This worked example concerns a molybdenum-binding transcriptional regulator from Rhodospirillales, and the chain shown may be one domain of it.

Target sequence: MHADLRVRFLHPSGAIGPGKIALLEAIDRTGSISAAARSLDMTFRRAWFLVETMNTAFREPVIRTSVGGREGGGAGLTALGQEVVARYRRTEEEARKVAEPHLRWLEETLKEQEADAPAGDDTAATEPPAG

Starting binder, a 94-residue minibinder: MLDLSEEEILAMSSREAQLAVINQKSSREGKRIAARKLVEEAIEAYRNADEGEREEAYEDLKFYAYVYRRRNEGSKSEEFRELYEEYLKIAESH

Folding the sequences together gives this model.
Amino acid sequence: MHADLRVRFLHPSGAIGPGKIALLEAIDRTGSISAAARSLDMTFRRAWFLVETMNTAFREPVIRTSVGGREGGGAGLTALGQEVVARYRRTEEEARKVAEPHLRWLEETLKEQEADAPAGDDTAATEPPAG
Amino acid sequence: MLDLSEEEILAMSSREAQLAVINQKSSREGKRIAARKLVEEAIEAYRNADEGEREEAYEDLKFYAYVYRRRNEGSKSEEFRELYEEYLKIAESH
Repeated sequence: MHADLRVRFLHPSGAIGPGKIALLEAIDRTGSISAAARSLDMTFRRAWFLVETMNTAFREPVIRTSVGGREGGGAGLTALGQEVVARYRRTEEEARKVAEPHLRWLEETLKEQEADAPAGDDTAATEPPAG
Repeated sequence: MLDLSEEEILAMSSREAQLAVINQKSSREGKRIAARKLVEEAIEAYRNADEGEREEAYEDLKFYAYVYRRRNEGSKSEEFRELYEEYLKIAESH
């Protein structure tokens, strides 16, 4: 089924959506910002900026790093970072259950596409404004 | 708290400085110095970039300048104001 649901938490301090959550999960999985970025086909600059943004948006850091060691140190989630991921994924899971019959209705009523149409991207809002 | 001197931070590689900015153990001042170093290096890289490199160098500068501004929010530092104005002139002409 091609019809799908995207969840974003919206707040004046920043949005939390699939892209930021995927980065947190990749850092948790790989132990490295560089490796996480590669796994998501993302530049290190972009991953670094997302990490900086998230660590300044919350009252406490969500990502911790260590200095030194092999490959320039490691990274992981703080307890707050783990909680953010867990709450997001639980919300997403429950929202998909509610949306399921409506997504099936959309799939049945929308025309089948031959070429991919790009879906909206929630990570675009994390780029710095011009000037 | 990781209490590195300005001299130690300025001697870091660019990657080490990037990591210092986001490291939870870096002091507030240490993060600010690392962010400044990144902007200064990115300005130099932009000015030295040839035609094929200029857009990528500008993207680096743009992201570092944004973080540097965020790390100096509310500051009355002349150092911050002068460096950030230098960036703004580049952004205006790019």

Every structure and every outcome described here was computed; nothing was measured in the laboratory, so statements about binding are predictions.

## Step 1: p.Val67Lys

The first swap, p.Val67Lys, replaced a small, greasy side chain on helix 4 of the binder with a long, positively charged one. Binding verdict, p.Val67Lys in the binder: predicted to be much worsened. The starting design remained the current lead.

In that design, the binder's Val67 nestled against the target's Trp48, Phe49 and Glu52, all on one target helix. With lysine, the model gave no dependable placement of the binder, so no new contacts can be read. A likely reason is that a charged chain is poorly suited to a site lined by two aromatic rings, even with Glu52 at its edge.

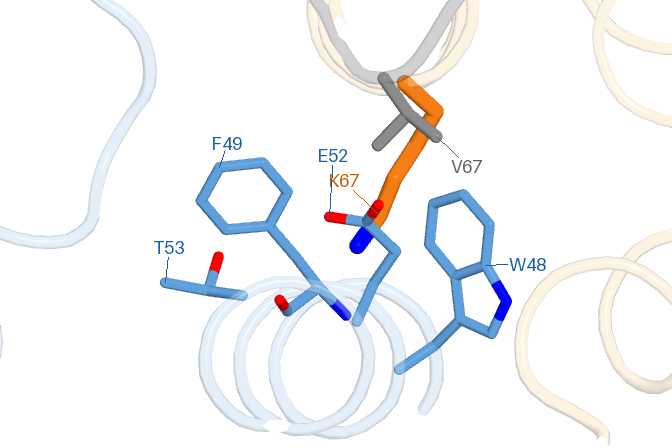
Modelled close-up of p.Val67Lys laid onto the earlier design's pose, with the old side chain in gray, the new one in orange and the target's Trp48, Phe49, Glu52 and Thr53 in blue. These views use one predicted model apiece and draw its polar contacts as dashes; the text follows the consensus of the predictions, so the two can differ.

## Step 2: p.Tyr64Trp

Next came p.Tyr64Trp, also on helix 4 of the binder, which exchanged one aromatic side chain for a larger one. Once p.Tyr64Trp was in place, the binder was predicted to bind the target far more loosely. The starting design stayed in front.

The binder's Tyr64 had rested against the target's Trp48. The variant's complex could not be placed reliably, so what Trp64 would touch is unknown. Both side chains are aromatic, so the loss of a ring cannot be the cause; the greater bulk of tryptophan may be.

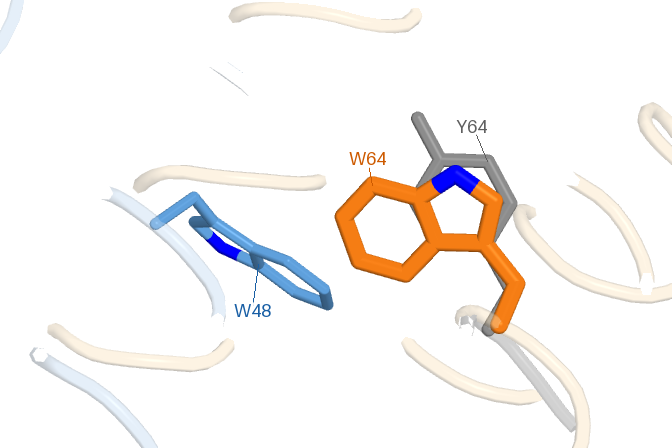
Modelled close-up of p.Tyr64Trp laid onto the earlier design's pose, beside the target's Trp48.

## Step 3: p.Arg70Glu

The third swap, p.Arg70Glu, reversed the charge of a side chain further along helix 4 of the binder. Regarding the target, the p.Arg70Glu variant was predicted to be a much worse binder than the current lead, which was kept.

Before the swap, the binder's Arg70 lay along the target's Glu52, formed a salt bridge with it and hydrogen-bonded to the target's Thr56. No trustworthy pose emerged for the variant. The chemistry nevertheless suggests a reason: glutamate would bring a negative charge towards Glu52, which is itself negative, so attraction would give way to repulsion.

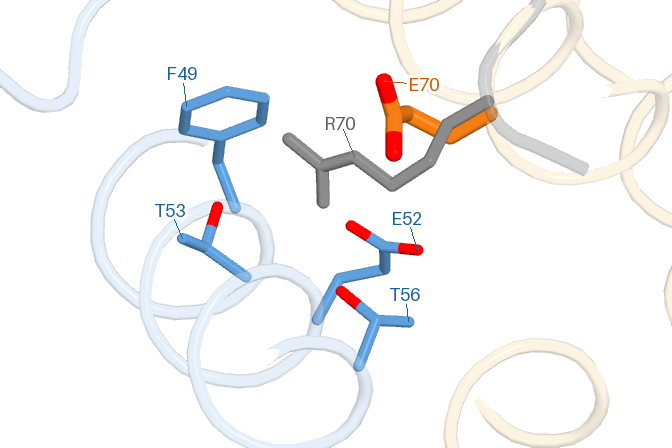
Modelled close-up of p.Arg70Glu laid onto the earlier design's pose, with the target's Phe49, Glu52, Thr53 and Thr56.

## Step 4: p.Arg15Phe/p.Glu59Lys

Two swaps were made together here: p.Arg15Phe on helix 2 of the binder and p.Glu59Lys on helix 4. The binder was changed by p.Arg15Phe/p.Glu59Lys, and what followed for binding was a large predicted impairment. The current lead was unchanged.

In the lead, the binder's Arg15 hydrogen-bonded to the target's Ser34 and lay against Phe44, while Glu59 only grazed the target's Arg45. The pair left the model without a confident arrangement. Phenylalanine cannot replace the charge or the hydrogen bond of Arg15, and Lys59 would put a positive charge near Arg45. Either could have contributed, and this step cannot separate them.

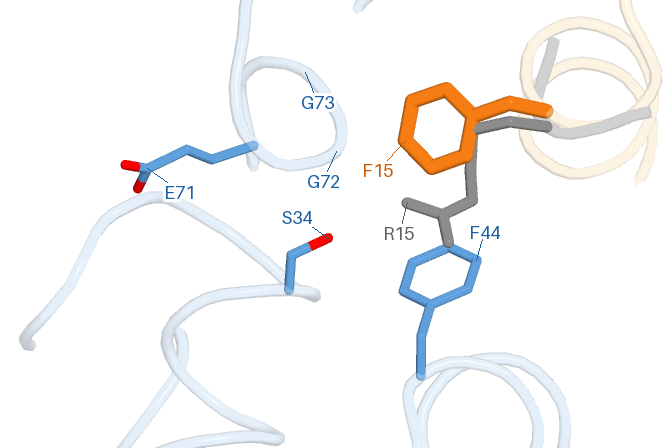
Close-up of p.Arg15Phe, with the target's Ser34, Phe44, Glu71, Gly72 and Gly73.

## Step 5: p.Lys62Arg

The swap p.Lys62Arg, on helix 4 of the binder, kept the positive charge and changed the group that carries it. Binding verdict, p.Lys62Arg in the binder: predicted to be improved. The variant was carried forward as the current lead.

The binder's Lys62 had only packed against the target's Pro128, which lies in a loop. Arg62 kept that packing and added a salt bridge with the target's Glu127 and a hydrogen bond to the backbone of Pro128. Arginine's broader charged group, able to form several hydrogen bonds, probably suits this acidic, proline-containing loop better than lysine's single amine.

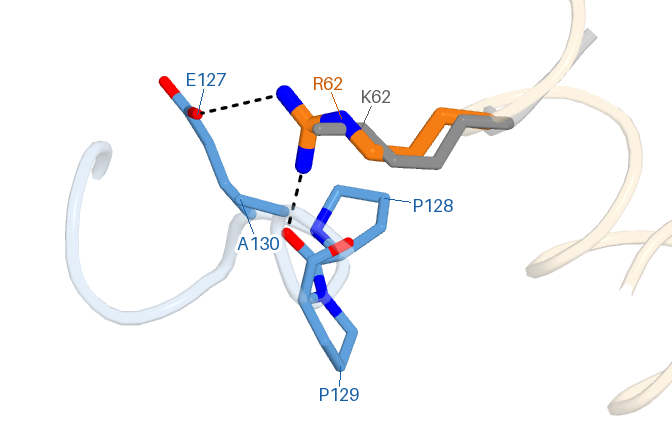
Close-up of p.Lys62Arg, with the target's Glu127, Pro128, Pro129 and Ala130.

## Step 6: p.Glu56Leu

With Arg62 in place, p.Glu56Leu exchanged an acidic side chain on helix 4 of the binder for a greasy one. Once p.Glu56Leu was in place, the binder was predicted to bind the target far more loosely. The Arg62 design remained the lead.

The binder's Glu56 had formed a salt bridge with the target's Arg45. Leu56 made no lasting contact with the target, although the binder's Leu38 newly packed against Trp48. The probable reason is simple: leucine has no charge with which to answer Arg45, and the new greasy contact did not make up for that in the prediction.

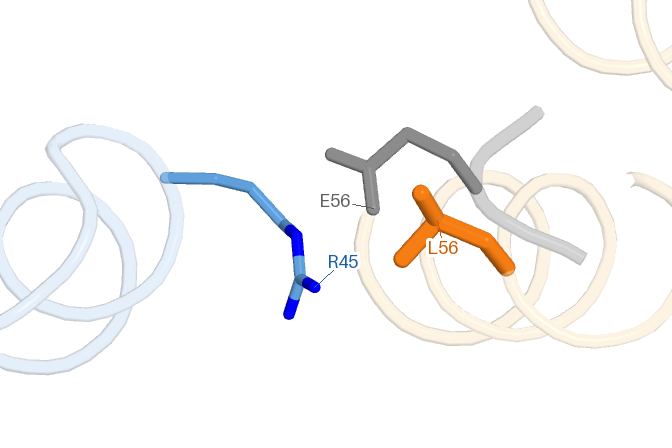
Close-up of p.Glu56Leu, with the target's Arg45.

## Step 7: p.Phe63Trp

The swap p.Phe63Trp enlarged an aromatic side chain on helix 4 of the binder. Regarding the target, the p.Phe63Trp variant was predicted to be a much worse binder than the current lead, and it was set aside.

In the lead, the binder's Phe63 packed against the target's Arg45, Phe49, Glu127 and Pro128. Trp63 held on to Phe49, Glu127 and Pro128 but lost Arg45. The larger ring may fit less well between the target's helix and its loop, though one lost contact hardly accounts for so large a predicted drop.

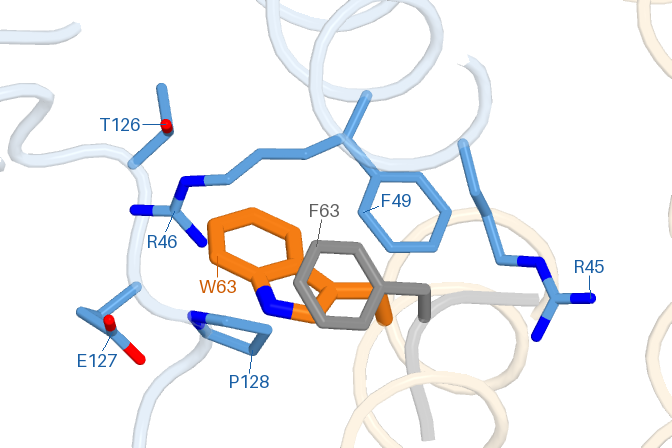
Close-up of p.Phe63Trp, with the target's Arg45, Arg46, Phe49, Thr126, Glu127 and Pro128.

## Step 8: p.Arg15Glu

Position 15 on the binder's helix 2 was now changed alone, by p.Arg15Glu, which turned a positive side chain into a negative one. The binder was changed by p.Arg15Glu, and what followed for binding was a large predicted impairment. The lead stayed as it was.

The binder's Arg15 had hydrogen-bonded to the target's Ser34 and packed against Phe44. Glu15 kept no steady contact with the target, and the neighboring Gln18 also lost its packing on Phe44. Glutamate is shorter than arginine and oppositely charged, and either difference could explain the lost contacts.

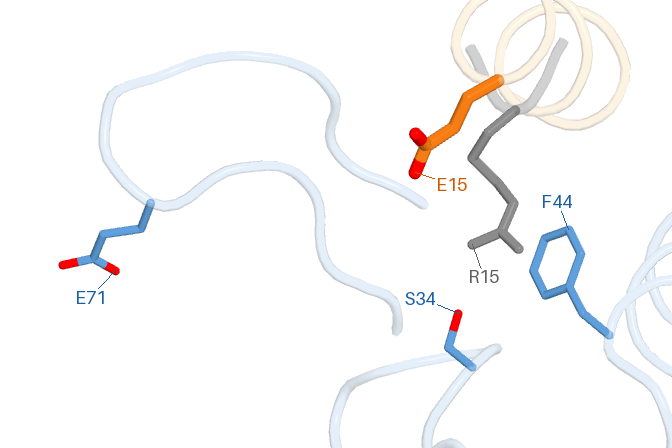
Close-up of p.Arg15Glu, with the target's Ser34, Phe44 and Glu71.

## Step 9: p.Leu19Phe/p.Glu59Asp

This step joined p.Leu19Phe on helix 2 of the binder to p.Glu59Asp on helix 4. Binding verdict, p.Leu19Phe/p.Glu59Asp in the binder: predicted to be much worsened. Neither swap was carried forward.

The binder's Leu19 had only brushed the target's Phe44 and Trp48, whereas Phe19 packed against Ile33, Phe44, Thr65 and Gly72. Asp59 gained a salt bridge with Arg45, but Glu56 lost its own to the same residue. The new contacts look favorable on paper, so they do not explain the result, and the two swaps cannot be judged apart.

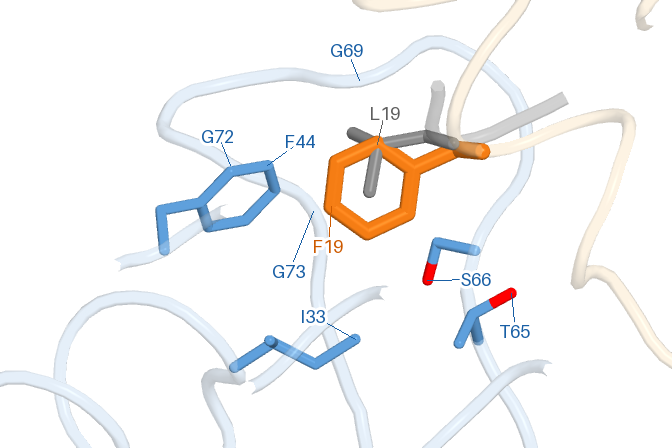
Close-up of p.Leu19Phe, with the target's Ile33, Phe44, Thr65, Ser66, Gly69, Gly72 and Gly73.

## Step 10: p.Gln18Met/p.Glu59Asp

Here p.Gln18Met, on the binder's helix 2, replaced a polar side chain with a greasy, flexible one, and p.Glu59Asp was again its partner. Once p.Gln18Met/p.Glu59Asp was in place, the binder was predicted to bind the target far more loosely. The Arg62 design still led.

Met18 kept everything Gln18 had done: packing against the target's Phe44 and Trp48, and a hydrogen bond from the binder's own backbone to Trp48. Asp59, like Glu59, barely met Arg45, but Glu56 again lost its salt bridge there. That loss may have mattered, though the contacts do not show which swap was responsible.

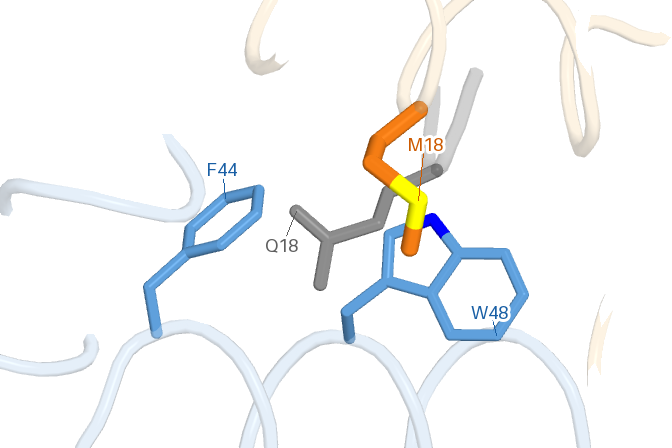
Close-up of p.Gln18Met, with the target's Phe44 and Trp48.

## Step 11: p.Val67Ile

Position 67 on the binder's helix 4 returned with p.Val67Ile, a swap that adds a single carbon to a greasy side chain. Regarding the target, the p.Val67Ile variant was predicted to be a much worse binder than the current lead, which was retained.

Both side chains packed against the target's Trp48, Phe49 and Glu52, so the listed contacts do not explain the result. Isoleucine is just as greasy as valine, which leaves its slightly greater size as a possible but unproven cause.

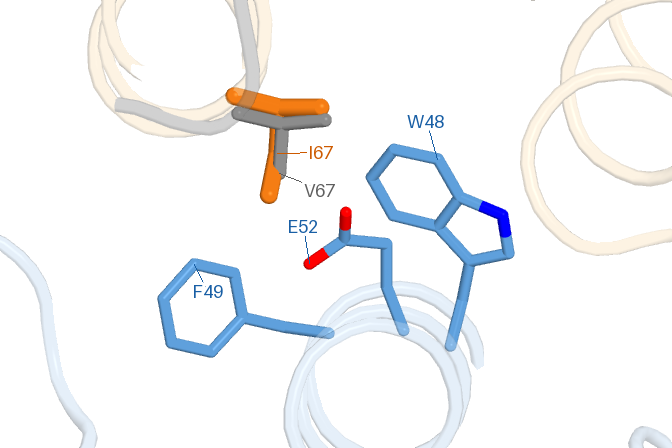
Close-up of p.Val67Ile, with the target's Trp48, Phe49 and Glu52.

## Step 12: p.Arg70Asn/p.Arg71Leu

Two neighboring positive side chains on helix 4 of the binder were replaced by uncharged ones in p.Arg70Asn/p.Arg71Leu. The binder was changed by this pair, and what followed for binding was a large predicted impairment. The lead was kept.

In the lead, the binder's Arg70 and Arg71 both formed salt bridges with the target's Glu52, and Arg70 also hydrogen-bonded to Thr53 and Thr56. Neither Asn70 nor Leu71 held a steady contact. Removing both positive charges probably left Glu52 without its partners, but the share owed to each swap is unknown.

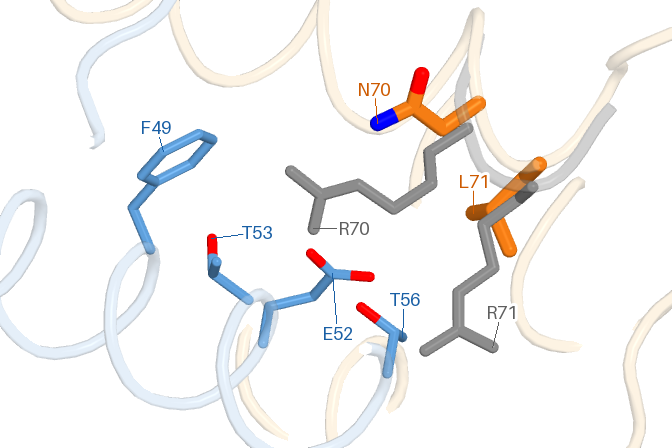
Close-up of p.Arg70Asn/p.Arg71Leu, with the target's Phe49, Glu52, Thr53 and Thr56.

## Step 13: p.Phe63Met

The swap p.Phe63Met put a flexible, greasy chain in place of the aromatic ring on the binder's helix 4. Binding verdict, p.Phe63Met in the binder: predicted to be steady. With no gain, the lead was not replaced.

Met63 still packed against the target's Arg45 and Phe49 but let go of Glu127 and Pro128. Around it, Glu56 lost its salt bridge with Arg45, while the binder's Asp60 packed on Arg45, Tyr64 hydrogen-bonded to it, and Leu38 packed on Trp48. These gains and losses plausibly offset each other.

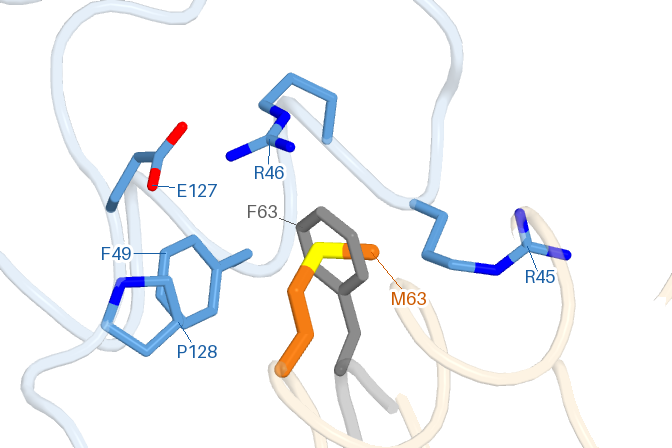
Close-up of p.Phe63Met, with the target's Arg45, Arg46, Phe49, Glu127 and Pro128.

## Step 14: p.Phe63Glu

At the same position, p.Phe63Glu introduced a negative charge. Once p.Phe63Glu was in place, the binder was predicted to bind the target about as before. The Arg62 design remained the reference.

Glu63 formed salt bridges with the target's Arg45 and Arg46 and still packed against Phe49, but it gave up Glu127 and Pro128. Elsewhere, Glu56 lost its salt bridge with Arg45 and Gln24 lost contacts with Arg64 and Thr65, while Leu19, Leu38 and Asp60 gained packing. Attraction to the two arginines probably compensated for the missing ring.

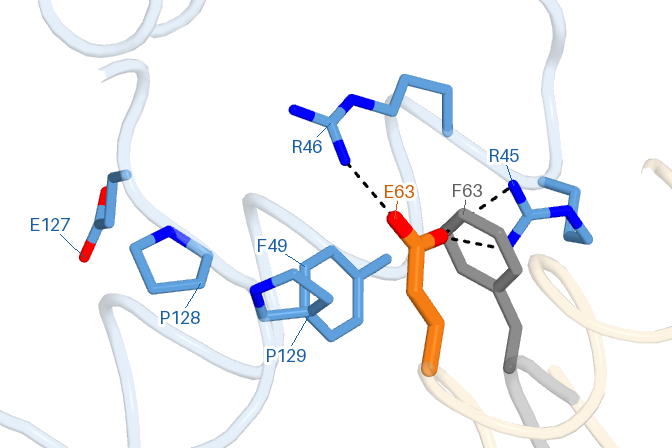
Close-up of p.Phe63Glu, with the target's Arg45, Arg46, Phe49, Glu127, Pro128 and Pro129.

## Step 15: p.Gln18Met/p.Arg28Glu

This step brought back p.Gln18Met on the binder's helix 2, now with p.Arg28Glu on helix 3. Regarding the target, the p.Gln18Met/p.Arg28Glu variant was predicted to be a better binder than the current lead, and it took over that role.

Met18 kept Gln18's packing on the target's Phe44 and Trp48 and its backbone hydrogen bond to Trp48, and it also reached Arg45. Position 28 touched the target neither before nor after. Nearby, Leu19 packed on Phe44, Gln24 on Thr65 and Lys25 on Ser66. Methionine's greasy chain suits the aromatic surface, but since the swaps came together, the gain cannot be assigned to it alone.

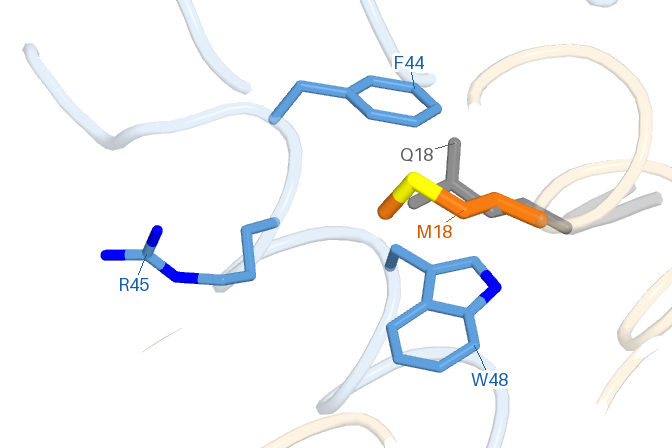
Close-up of p.Gln18Met, with the target's Phe44, Arg45 and Trp48.

## Step 16: p.Arg15Asn

In the Met18/Glu28/Arg62 background, p.Arg15Asn placed a short, neutral, polar side chain on helix 2 of the binder. The binder was changed by p.Arg15Asn, and what followed for binding was a predicted impairment. The current lead held.

In this lead, the binder's Arg15 packed against the target's Phe44; Asn15 hardly reached it. Asparagine is much shorter and carries no charge, so the loss of reach is a reasonable explanation.

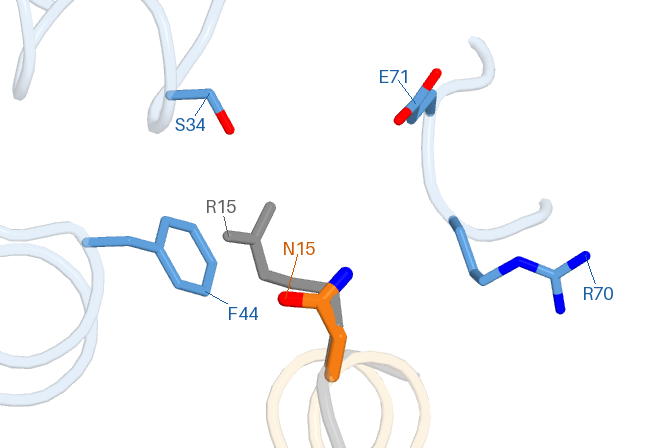
Close-up of p.Arg15Asn, with the target's Ser34, Phe44, Arg70 and Glu71.

## Step 17: p.Arg62Val

The swap p.Arg62Val put a short, greasy side chain where the binder's helix 4 carried an arginine. Binding verdict, p.Arg62Val in the binder: predicted to be worsened. Arg62 was therefore kept.

Val62 still packed on the target's Pro128, but the salt bridge with Glu127 and the hydrogen bond to the backbone of Pro128 were gone. The binder's Glu56 also lost its salt bridge with Arg45, and some loop contacts shifted. Valine can meet a proline but cannot pair with an acid, which probably accounts for much of the decline.

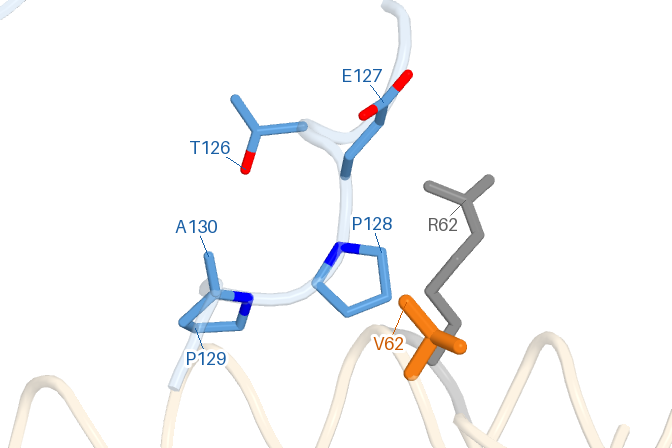
Close-up of p.Arg62Val, with the target's Thr126, Glu127, Pro128, Pro129 and Ala130.

## Step 18: p.Arg15Asn/p.Arg54Lys

Here p.Arg15Asn was combined with p.Arg54Lys, a swap on helix 4 of the binder that preserves the positive charge. Once p.Arg15Asn/p.Arg54Lys was in place, the binder was predicted to bind the target more loosely. The lead did not change.

Asn15 again barely met the target's Phe44. Position 54 had no steady contact with the target in either form. The loss of Arg15's packing is the likelier cause, since p.Arg15Asn alone had the same predicted direction, but p.Arg54Lys was never tried by itself.

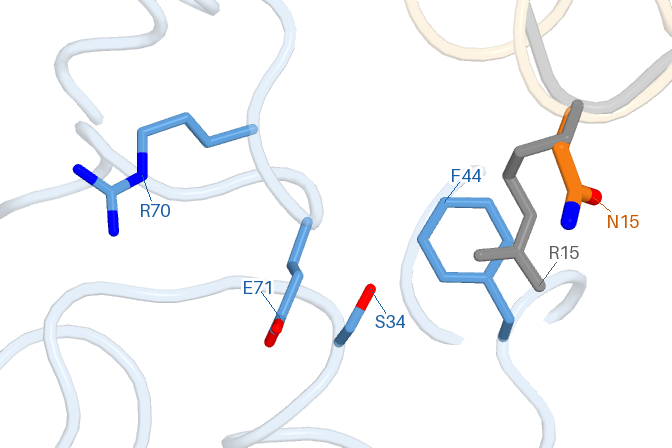
Close-up of p.Arg15Asn, with the target's Ser34, Phe44, Arg70 and Glu71.

## Step 19: p.Arg81Ile

The swap p.Arg81Ile replaced a charged side chain with a greasy one on helix 5 of the binder. Regarding the target, the p.Arg81Ile variant was predicted to be about as good a binder as the current lead, so the lead was left alone.

Neither Arg81 nor Ile81 touched the target. Small shifts appeared elsewhere: the binder's Tyr58 and Arg62 gained contacts with Ala130, while Met18 lost Arg45 and Gln24 lost Thr65. A position away from the interface would be expected to have little direct effect.

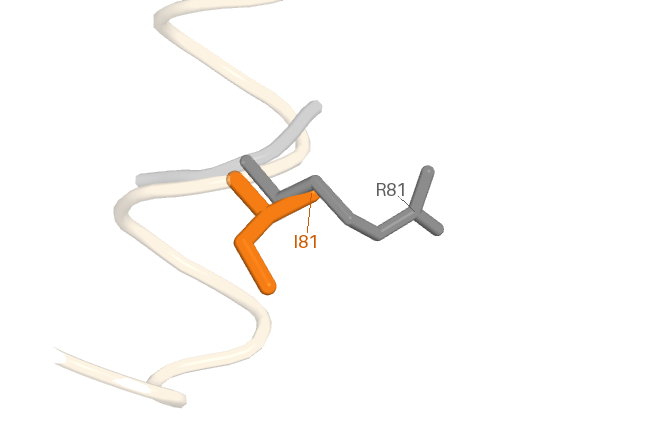
Close-up of p.Arg81Ile, with no target residue close enough to be drawn.

## The resulting design

The best design was the one reached at step 15, which differs from the start by p.Gln18Met/p.Arg28Glu/p.Lys62Arg. It was predicted to bind far better than the starting design, with a confidently modelled interface.

Final binder sequence: MLDLSEEEILAMSSREAMLAVINQKSSEEGKRIAARKLVEEAIEAYRNADEGEREEAYEDLRFYAYVYRRRNEGSKSEEFRELYEEYLKIAESH

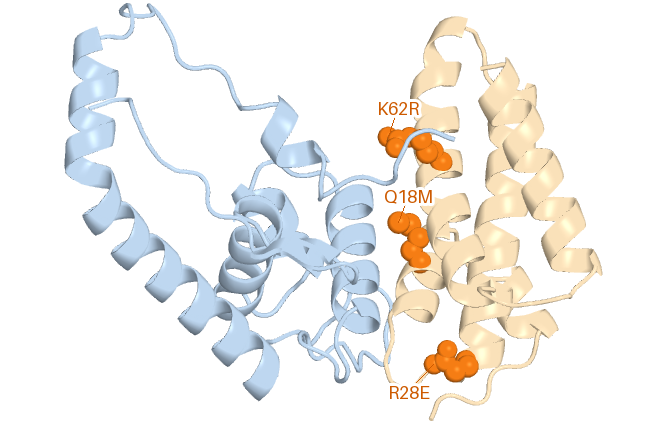
The whole final complex, with the target in pale blue, the binder in pale orange and the side chains that differ from the start as orange spheres.

## What this target wants from a binder

The predictions favor a binder that matches charges around a greasy center. At that center, the target's Trp48 and Phe49 meet the binder's Tyr64 and Val67. Both positions did best with their original side chains: a larger ring at 64 fared far worse, as did either a charged chain or a slightly larger greasy one at 67. Methionine at 18 suits Phe44 and Trp48, though its benefit was seen only alongside p.Arg28Glu.

Around the center, charge matters. The target's Glu52 calls for positive side chains: Arg70 should not become acidic, and Arg71 is best kept, although it was tested only together with position 70. The target's Arg45 calls for acids, supplied by Glu56 and Asp60; leucine at 56 was strongly disfavored. Glu127 and Pro128 favor arginine at 62, ahead of lysine or valine.

Position 15 favors a long, positive arginine that can reach Phe44; every replacement tried there was predicted to be worse. Position 63 is more forgiving, since methionine and glutamate both held steady, but tryptophan did not. Positions 19 and 59 remain open questions, because their swaps were tested only in pairs.

What to avoid, then, is an acid facing Glu52, a greasy side chain where Arg45 or Glu127 needs a charged partner, and extra bulk against Trp48 and Phe49. New contacts alone are not a reliable guide: the phenylalanine at 19 gained several, yet its pair was predicted to bind far worse.